# Antibody replacements against a bacterial winged helix-turn-helix protein

The target is a bacterial protein containing a winged helix-turn-helix domain. The binding site spans helices, strands and connecting loops, and offers charged, polar and aromatic side chains.

Target sequence: MTQKENLISYLKNTGRCISGPQAKARFGIQNLSARMSELRKEGFTVVTGKNKSGNTTYEVTQKSQTRFEKSAR

Starting antibody Fv: VH: QVQLVESGGGVAQPGRSLRLSCAASGFTFSYYAMHWVRQAPGKGLEWVAGINASGIDTYYTDSVKGRFTISRDNSRSTLYLDINSLRAEDTAVYYCARFDEDDDGRLHALWGLGTLVTVSS VL: DIQVTQSPSSLSAFVGDRVTITCRASQGVKDFLNWYQQKPGRAPKLLISSASRLQRGVPSRFTASGSGTHFTLTISSLQPEDFATYYCQQEGYNGPWAFGGGTKVDIK

A model of the two together, with the target as the first chain:
């Protein structure tokens, strides 16, 4: 599985947010914001937030992912 | 003073419904995914349901799908579990829990004290 | 979904004994496995995260290792306060969360 596929699986299955430091440590992802931009272009809803350290966090929602189910046959 | 306090447990008949609530205080509730974990008397822990920080996505163990609904109200810092079509096997202590990984990769677990649901005919 | 299976389900041990508890996952979960301790009437306490990371305030006699599908928790010298039930928990790498069935550790 690619780094992006592993990240999506983790976020979908845990309901957790992810920060840049977490993405680097867990998935080897060096540019999390670029990966999130790619996901938005693919039709995912990516919600940003903050953690207690003030770092930006990202959340990928399952409902935006089901756009393929709506538009696909 | 970081805490989770569950309420809404009690005795109910099979087929009835209950709403459990979990009040969060001492932290910014909207930053965190939240979970319900239950434990039948004398038995092990069972993860029941989870909800992401925004409240958009919900997750359930197979045995409760279609009967339980997890939800949250971030403006009130409150997590809910609506339990419909109660069965005897739903008898358990229900814990509200917050699990969070910090930027250093350390997991932090915060549990409430639990609320008891007893289903008896 | 990924099940996790603990062994043994219970054990009796003397203070000072070395105790080892095993957790097996039905599919690989990398290091996405945690260990909890629970005493009667209390909520569970997180001991180990990410397969081997000792939580702050947990005594160093607790150690854990493993990755993929096979994980262990070891107490190197059992103390009176360690009599409890221990759970492993996979944290959703390839599916929803799941706890193991638990291992009750009794004094004998």
């Amino acid at each position: 599985m690619t780094q992006k596929e592993n990240l999506i699986s983790y976020l979908k299955n845990t309901g957790r947010c992810i920060s840049g430091p977490q993405a680097k440590a867990r998935f080897g992802i060096q540019n999390l914001s670029a990966r999130m931009s790619e996901l938005r272009k693919e039709g995912f809803t990516v919600v940003t937030g903050k953690n207690k350290s003030g770092n930006t966090t990202y959340e990928v929602t399952q409902k935006s992912q089901t756009r393929f189910e709506k538009s696909a046959r | 003073q970081v805490q989770l306090v569950e309420s809404g447990g009690g005795v109910a008949q099979p087929g009835r419904s209950l709403r459990l609530s979990c009040a969060a205080s001492g932290f910014t509730f909207s930053y965190y995914a939240m979970h319900w974990v239950r434990q039948a008397p004398g038995k092990g822990l069972e993860w029941v349901a989870g909800i992401n920080a925004s409240g958009i996505d919900t997750y359930y163990t197979d045995s409760v799908k279609g009967r339980f609904t997890i939800s949250r109200d971030n403006s009130r810092s409150t997590l809910y579990l609506d339990i419909n079509s109660l069965r005897a096997e739903d008898t358990a202590v229900y814990y509200c829990a917050r699990f969070d990984e910090d930027d250093d990769g350390r997991l932090h677990a915060l549990w409430g004290l639990g609320t008891l649901v007893t289903v008896s005919s | 979904d990924i099940q996790v299976t603990q062994s043994p389900s219970s054990l009796s041990a003397f203070v000072g004994d070395r105790v080892t508890i095993t957790c097996r996952a039905s599919q690989g979960v990398k290091d996405f496995l945690n260990w909890y301790q629970q005493k009667p009437g209390r909520a569970p306490k997180l001991l180990i995260s990410s397969a081997s990371r000792l939580q702050r305030g947990v005594p160093s006699r607790f150690t854990a290792s493993g990755s993929g599908t096979h994980f262990t928790l070891t107490i190197s010298s059992l103390q009176p306060e360690d009599f409890a039930t221990y759970y492993c928990q996979q944290e959703g790498y390839n599916g929803p969360w799941a706890f193991g069935g638990g291992t009750k550790v009794d004094i004998k």

All structures and binding verdicts here come from computation, not experiment. Numbering runs sequentially along each chain, without an antibody numbering scheme. Binder residues are marked VH or VL, and unmarked residues are the target's. Each design modifies the template, the best design so far, and is compared with it.

## Design 1: VH aspartate 57 to lysine, tyrosine 59 to asparagine; VL glycine 92 to serine, proline 96 to leucine

Problem: In CDR-H2, VH Asp57 and Tyr59 hydrogen-bond to the backbones of Gln62 and Lys12, respectively. Both VL residues graze Asn13. What happens?

Solution: The design is strongly disfavored by the calculation. No reliable pose emerges; losing those backbone bonds may contribute.

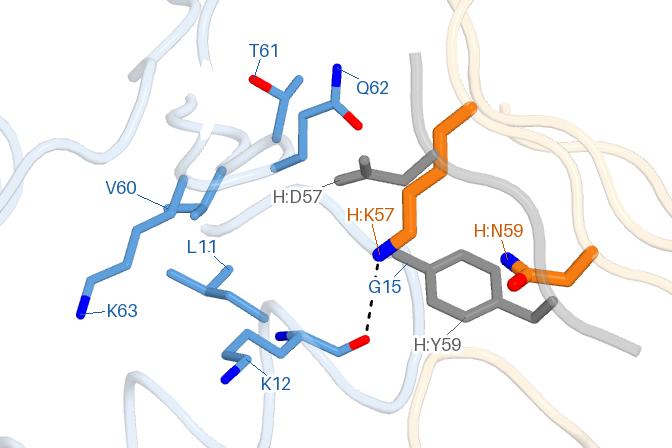
VH aspartate 57 to lysine and tyrosine 59 to asparagine near Lys12 and Gln62, with old side chains gray, new ones orange and the target blue. Only one of the repeated predictions is pictured each time, with dashes for its possible hydrogen bonds; a bond that most other predictions lack is treated as absent in the text.

## Design 2: VH isoleucine 56 to leucine

Problem: VH Ile56 rests against Thr61. Does moving its branch matter?

Solution: Predicted binding is essentially unchanged, and the template stays. Leucine keeps the contact, probably because it is similarly sized and nonpolar.

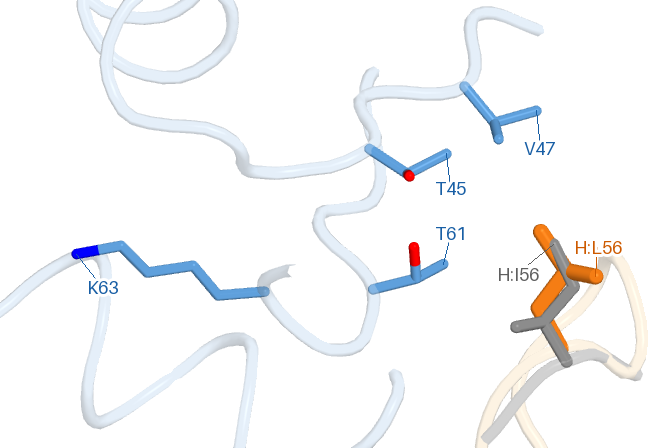
VH isoleucine 56 to leucine beside Val47 and Thr61.

## Design 3: VH alanine 53 to valine, isoleucine 56 to tryptophan, aspartate 103 to alanine

Problem: The VH Ala53 backbone bonds to Glu59, and VH Ile56 meets Thr61. In CDR-H3, VH Asp103 hydrogen-bonds to Ser19, Asn51 and Asn55. How does the design fare?

Solution: It is expected to be a much weaker binder, and its placement is uncertain. Alanine cannot make aspartate's side-chain bonds, though added bulk could also hurt.

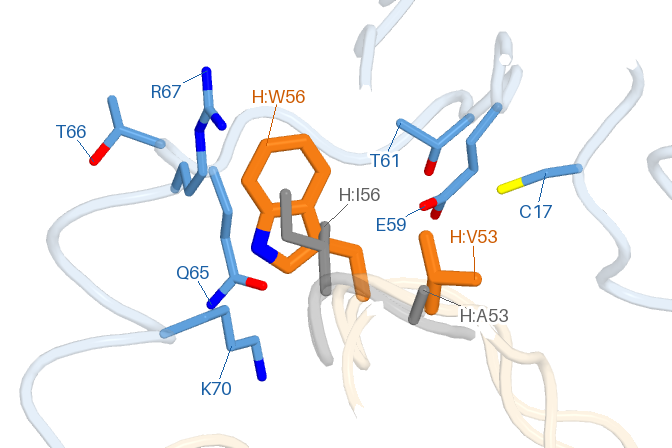
VH isoleucine 56 to tryptophan and alanine 53 to valine near Glu59 and Thr61.

## Design 4: VH serine 54 to aspartate, tyrosine 59 to phenylalanine; VL phenylalanine 32 to tyrosine, glycine 95 to histidine

Problem: VH Ser54 bonds to Glu59, and VH Tyr59 to Lys12. VL Phe32 contacts Tyr10, Arg26 and Phe27, while VL Gly95 brushes Asn13. What follows?

Solution: The design badly underperforms in silico, without a dependable pose. Repulsion between VH Asp54 and Glu59 is one possible cause.

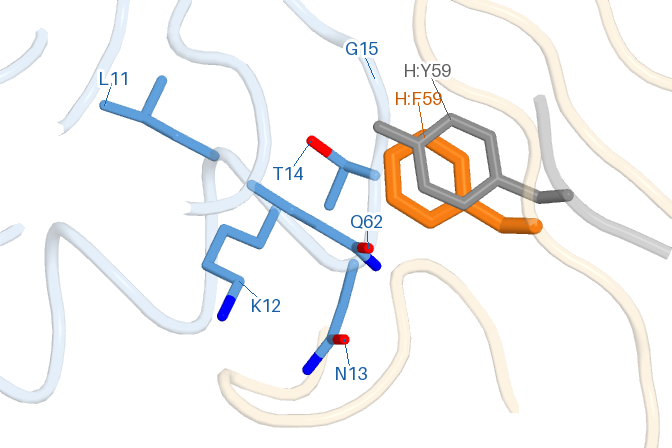
VH tyrosine 59 to phenylalanine near Lys12 and Gly15.

## Design 5: VH tyrosine 31 to valine, asparagine 52 to methionine; VL phenylalanine 32 to aspartate, glutamate 91 to glycine

Problem: VH Tyr31 lies against Lys50 and Asn51, and VH Asn52 against Gly15 and Glu59. VL Phe32 meets Tyr10, and VL Glu91 forms salt bridges with Arg16 and Arg26. What is the effect?

Solution: The replacements are predicted to impair binding severely. The pose is unresolved, plausibly because aromatic packing and charge pairing disappear together.

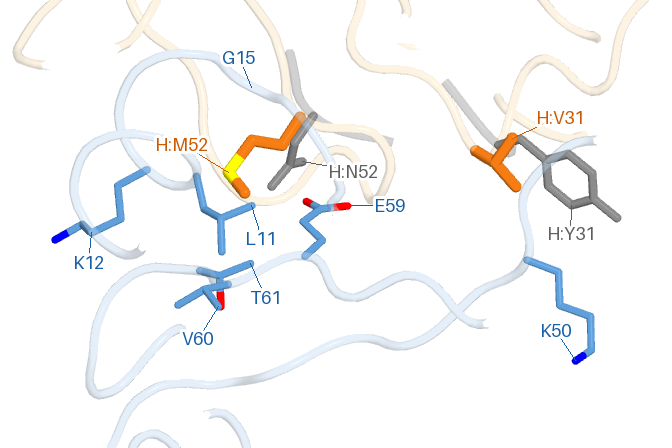
VH asparagine 52 to methionine and tyrosine 31 to valine near Gly15, Lys50 and Glu59.

## Design 6: VH alanine 33 to glycine, aspartate 57 to isoleucine; VL proline 96 to glycine

Problem: VH Ala33 skims Thr14 through Arg16, VH Asp57 bonds to Gln62, and VL Pro96 grazes Asn13. Better or worse?

Solution: By the model, this design is less likely to bind, and its position is unclear. Isoleucine lacks a hydrogen-bonding side chain, and the glycines may loosen the loops.

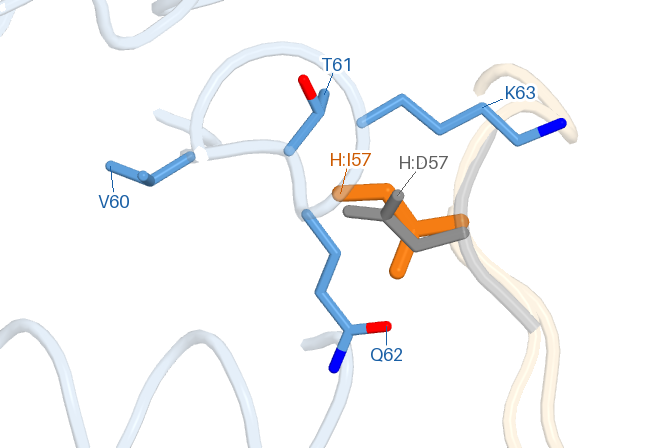
VH aspartate 57 to isoleucine near Thr61 and Gln62, overlaid on the template's pose.

## Design 7: VH aspartate 57 to lysine, phenylalanine 99 to valine; VL lysine 30 to leucine, phenylalanine 32 to serine

Problem: VH Asp57 contacts Thr61 and Gln62, and VL Phe32 meets Tyr10 and Phe27. VH Phe99 brushes Arg16, and VL Lys30 brushes Asn6. What results?

Solution: The calculation disfavors the design and cannot place it reliably. Charge reversal at VH 57 and the lost rings are both candidate causes.

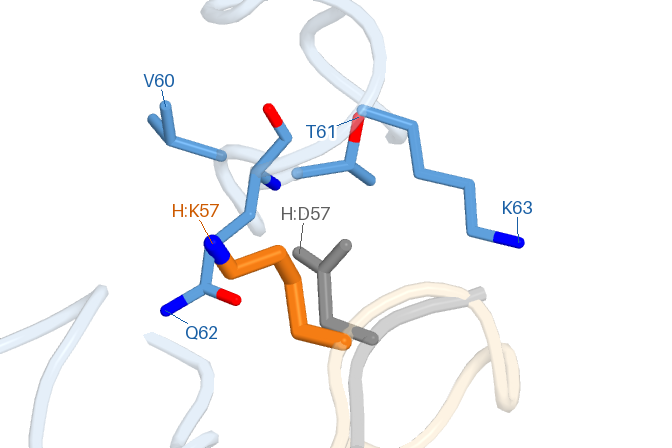
VH aspartate 57 to lysine near Thr61 and Gln62, superimposed on the template's pose.

## Design 8: VH isoleucine 56 to glutamine

Problem: VH Ile56 leans on Thr61. How does an amide compare?

Solution: A weaker binder is expected, with no trustworthy pose. Since leucine is tolerated, this position probably prefers a nonpolar side chain against threonine's methyl group.

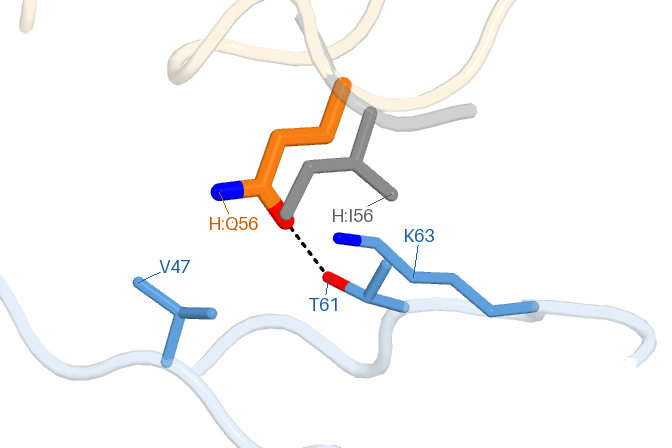
VH isoleucine 56 to glutamine beside Val47 and Thr61.

## Design 9: VH serine 54 to lysine, tyrosine 59 to serine; VL glycine 92 to leucine, asparagine 94 to proline

Problem: VH Ser54 bonds to Glu59, and VH Tyr59 contacts Lys12 and Gly15. Both VL residues lightly touch Ser9 and Asn13. What is predicted?

Solution: The design is far less likely to bind, by the model, and has no settled pose. Lysine complements Glu59 in charge but may be too long, and proline could distort CDR-L3.

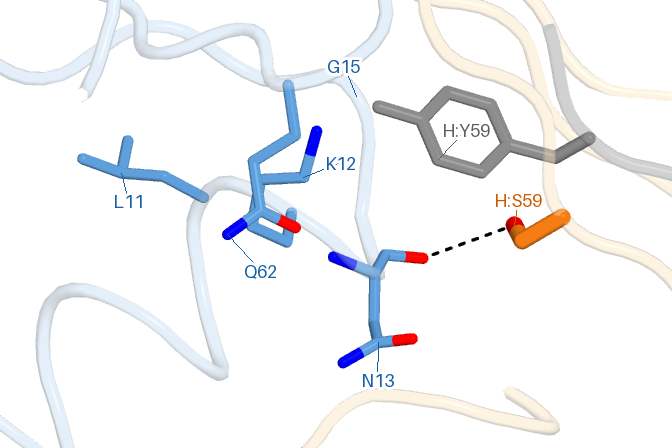
VH tyrosine 59 to serine near Lys12 and Gly15.

## Design 10: VH aspartate 57 to glutamine, tyrosine 59 to aspartate, aspartate 103 to serine

Problem: VH Asp57 bonds to Gln62, VH Tyr59 to Lys12, and VH Asp103 to Ser19, Asn51 and Asn55. How do other polar residues do?

Solution: They greatly underperform in silico, leaving the pose in doubt. Hydrogen bonds depend on reach and direction, so polarity alone is probably insufficient.

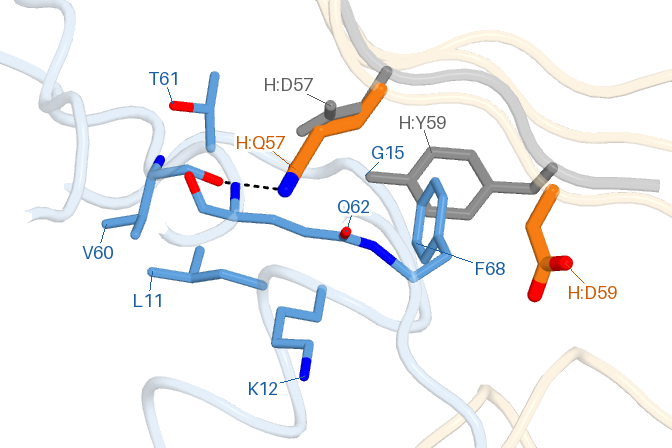
VH aspartate 57 to glutamine and tyrosine 59 to aspartate near Lys12, Thr61 and Gln62.

## Design 11: VH glutamate 101 to phenylalanine; VL glutamate 91 to aspartate, glycine 92 to leucine

Problem: VH Glu101 pairs with Arg26, and VL Glu91 with Arg16 and Arg26. VL Gly92 skims Asn13. What changes?

Solution: The replacements are predicted to impair binding. VH Phe101 lies against Tyr10, Arg16 and Arg26, and VL Leu92 meets Phe27. The shorter VL Asp91 keeps Arg26 but loses Arg16, and VL Tyr93 loses its bond to Asn6. The new packing apparently cannot offset the lost polar contacts.

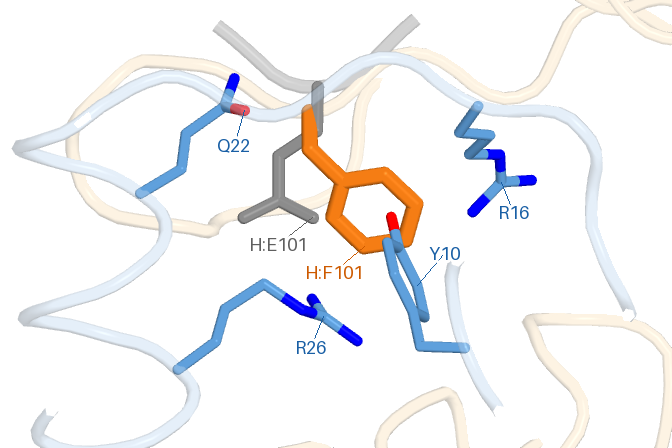
VH glutamate 101 to phenylalanine among Tyr10, Arg16 and Arg26.

## Design 12: VH serine 54 to glycine, aspartate 103 to histidine; VL glycine 95 to aspartate

Problem: VH Ser54 bonds to Glu59, VH Asp103 sits among Ser19, Asn51 and Asn55, and VL Gly95 grazes Asn13. What is the verdict?

Solution: The calculation heavily disfavors the design and yields no firm pose. Glycine lacks serine's hydroxyl, and histidine may not reproduce aspartate's bonds.

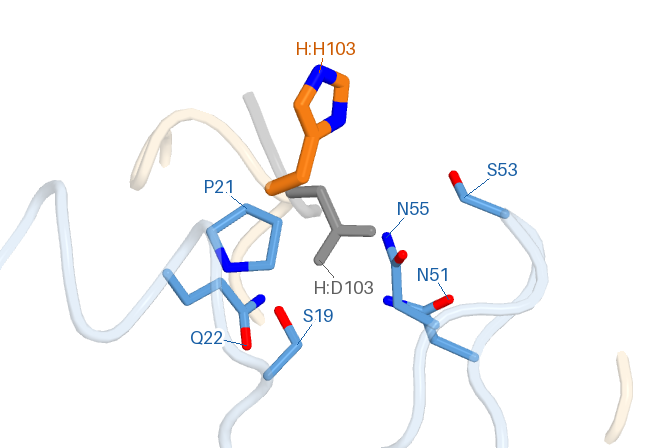
VH aspartate 103 to histidine near Ser19, Asn51 and Asn55.

## Design 13: VH isoleucine 56 to leucine; VL lysine 30 to arginine, phenylalanine 32 to tyrosine, proline 96 to valine

Problem: VH Ile56 meets Thr61, and VL Phe32 contacts Tyr10, Arg26 and Phe27. VL Lys30 and Pro96 brush Asn6 and Asn13, respectively. What happens?

Solution: The design is expected to be a much stronger binder and becomes the template. VL Arg30 hydrogen-bonds to Ser9, and VL Tyr32 rests on Tyr10 and Thr14. VL Val96 makes no lasting contact, but the VL Asn94 and Gly95 backbones now bond to Asn13, perhaps because removing proline lets the loop adjust. The VH Ala53 and Ser54 backbones lose their bonds to Glu59. Leucine alone is neutral, so the gain probably comes from the VL replacements, though none is isolated.

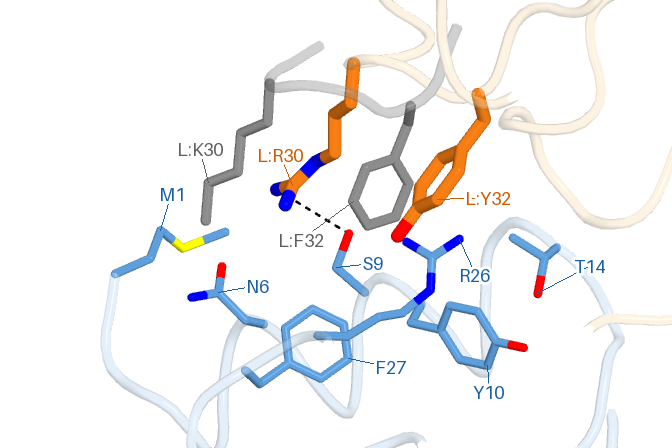
VL phenylalanine 32 to tyrosine and lysine 30 to arginine near Ser9, Tyr10 and Thr14.

## Design 14: VH leucine 56 to lysine, aspartate 102 to glutamate; VL glycine 92 to leucine, tyrosine 93 to lysine

Problem: VH Leu56 skims Val47 and Thr61, and VH Asp102 skims Gln22. VL Gly92 grazes Asn13, with which VL Tyr93 shares a backbone bond. What follows?

Solution: Predicted binding is greatly impaired, and the pose is indeterminate. Lysine may suit VH 56 poorly, or the VL changes may disturb CDR-L3.

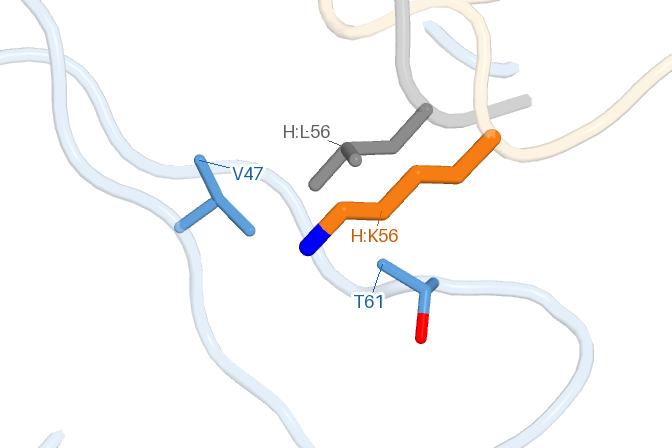
VH leucine 56 to lysine beside Val47 and Thr61.

## Design 15: VH phenylalanine 29 to leucine

Problem: VH Phe29, in CDR-H1, has no persistent target contact. Does replacing it matter?

Solution: The design outperforms the template in silico and succeeds it. Leucine also stays off the target, yet the VH Ser54 backbone regains its bond to Glu59. The effect is presumably indirect, perhaps through loop repacking.

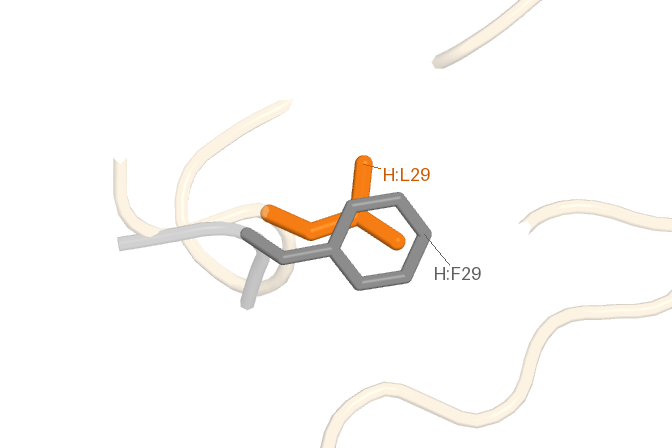
VH phenylalanine 29 to leucine, with no target residue close enough to draw.

## Design 16: VH alanine 33 to proline, leucine 107 to serine; VL arginine 53 to asparagine

Problem: VH Leu107 brushes Arg16, while VH Ala33 and VL Arg53 make no stable target contact. What is the effect?

Solution: The calculation favors this design, making it the template. VH Pro33 grazes Gly15 and Arg16, and the other new residues stay clear. VH Phe99 now packs against Arg16, and VH Glu101 bonds to Gln22 through its backbone instead of its side chain, losing some packing. Subtle loop reshaping may be responsible, but no single replacement can be credited.

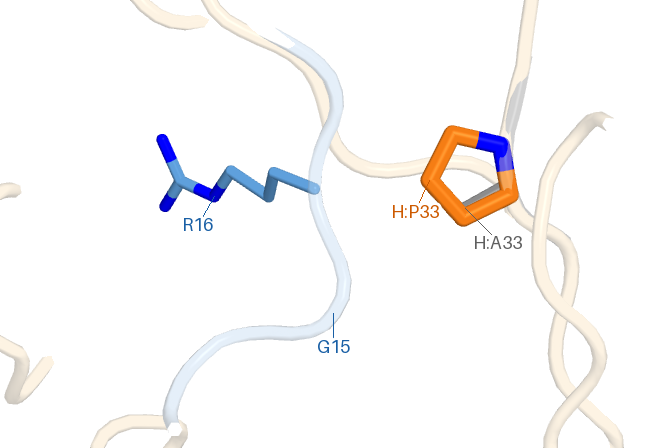
VH alanine 33 to proline near Gly15 and Arg16.

## Design 17: VH phenylalanine 99 to tyrosine, aspartate 102 to glycine, aspartate 103 to glycine

Problem: VH Phe99 lies against Arg16, and VH Asp102 skims Gln22 and Lys52. VH Asp103 bonds to Ser19, Asn51 and Asn55 and contacts Pro21. What results?

Solution: A much weaker binder is expected. The glycines only brush Gln22, and VH Tyr99 only brushes Arg16. A new salt bridge between VL Asp31 and Arg26 does not compensate, probably because the VH Asp103 network is gone.

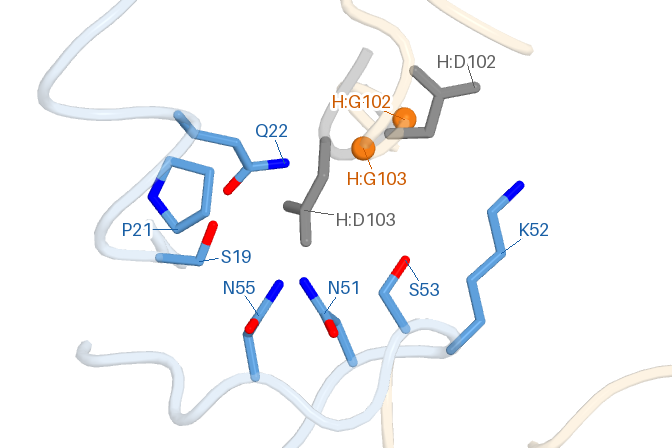
VH aspartate 103 to glycine and aspartate 102 to glycine near Ser19, Gln22, Asn51 and Asn55.

## Design 18: VH leucine 56 to threonine, aspartate 57 to threonine, phenylalanine 99 to glycine; VL tyrosine 93 to aspartate

Problem: VH Leu56 meets Thr61, VH Asp57 bonds to Gln62, and VH Phe99 contacts Arg16. The VL Tyr93 backbone bonds to Asn13. How does the design fare?

Solution: It is much less likely to bind, by the model, and lacks a credible pose. The smaller side chains may give up too much packing.

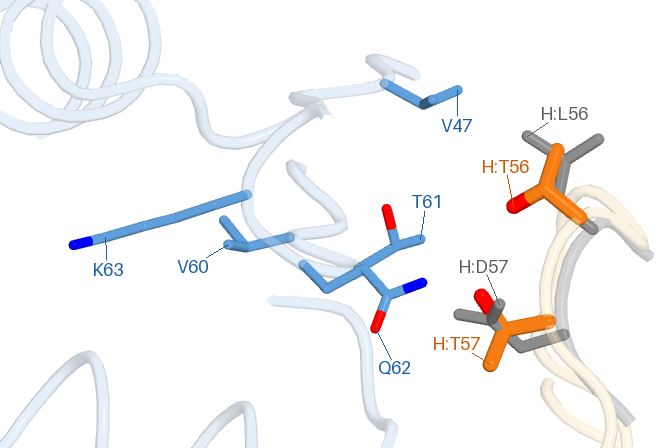
VH aspartate 57 to threonine and leucine 56 to threonine near Thr61 and Gln62.

## The final design

Design 16 is the best overall, carrying the replacements from designs 13, 15 and 16. Its interface is modelled with confidence, and it is predicted to bind far better than the start.

Final sequence: VH: QVQLVESGGGVAQPGRSLRLSCAASGFTLSYYPMHWVRQAPGKGLEWVAGINASGLDTYYTDSVKGRFTISRDNSRSTLYLDINSLRAEDTAVYYCARFDEDDDGRSHALWGLGTLVTVSS VL: DIQVTQSPSSLSAFVGDRVTITCRASQGVRDYLNWYQQKPGRAPKLLISSASNLQRGVPSRFTASGSGTHFTLTISSLQPEDFATYYCQQEGYNGVWAFGGGTKVDIK

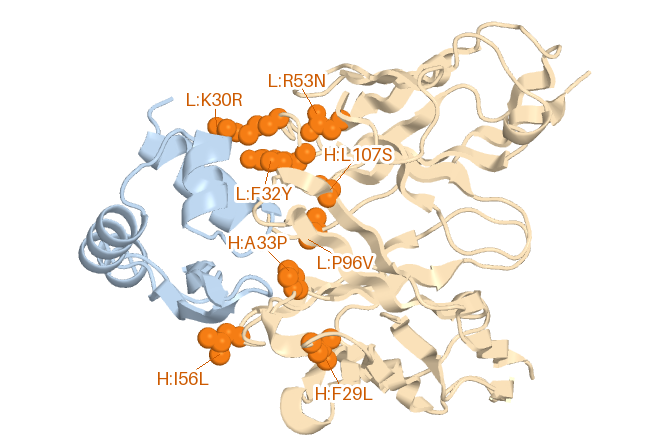
The final complex, with the target pale blue, the binder pale orange and side chains that differ from the start as orange spheres.

## What this target wants

The predictions favor acidic residues on the binder: VH Glu101 and VL Glu91 for the Arg16 and Arg26 patch, VH Asp103 for Ser19, Asn51 and Asn55, and VH Asp57 for the Gln62 backbone. Glu59 suits the small hydroxyl side chain of VH Ser54, and Thr61 suits leucine or isoleucine at VH 56.

Aromatic packing comes from VH Tyr31 on Lys50 through Lys52, VH Tyr59 on Gln62, VH Phe99 on Arg16, and VL Tyr32 on Tyr10 and Thr14. VL Arg30 hydrogen-bonds to Asn6 and Ser9, while the backbone of VL 93 through 95 holds Asn13.

The calculations disfavor a polar residue at VH 56 and designs that remove the key acids, replace VH Ser54 or Tyr59, or add side chains at VL Gly92 or Gly95. Apart from VH 56, these warnings rest on combined replacements, so each position's share is uncertain. The favored designs keep the main anchors and make conservative changes at the interface or adjust residues just outside it.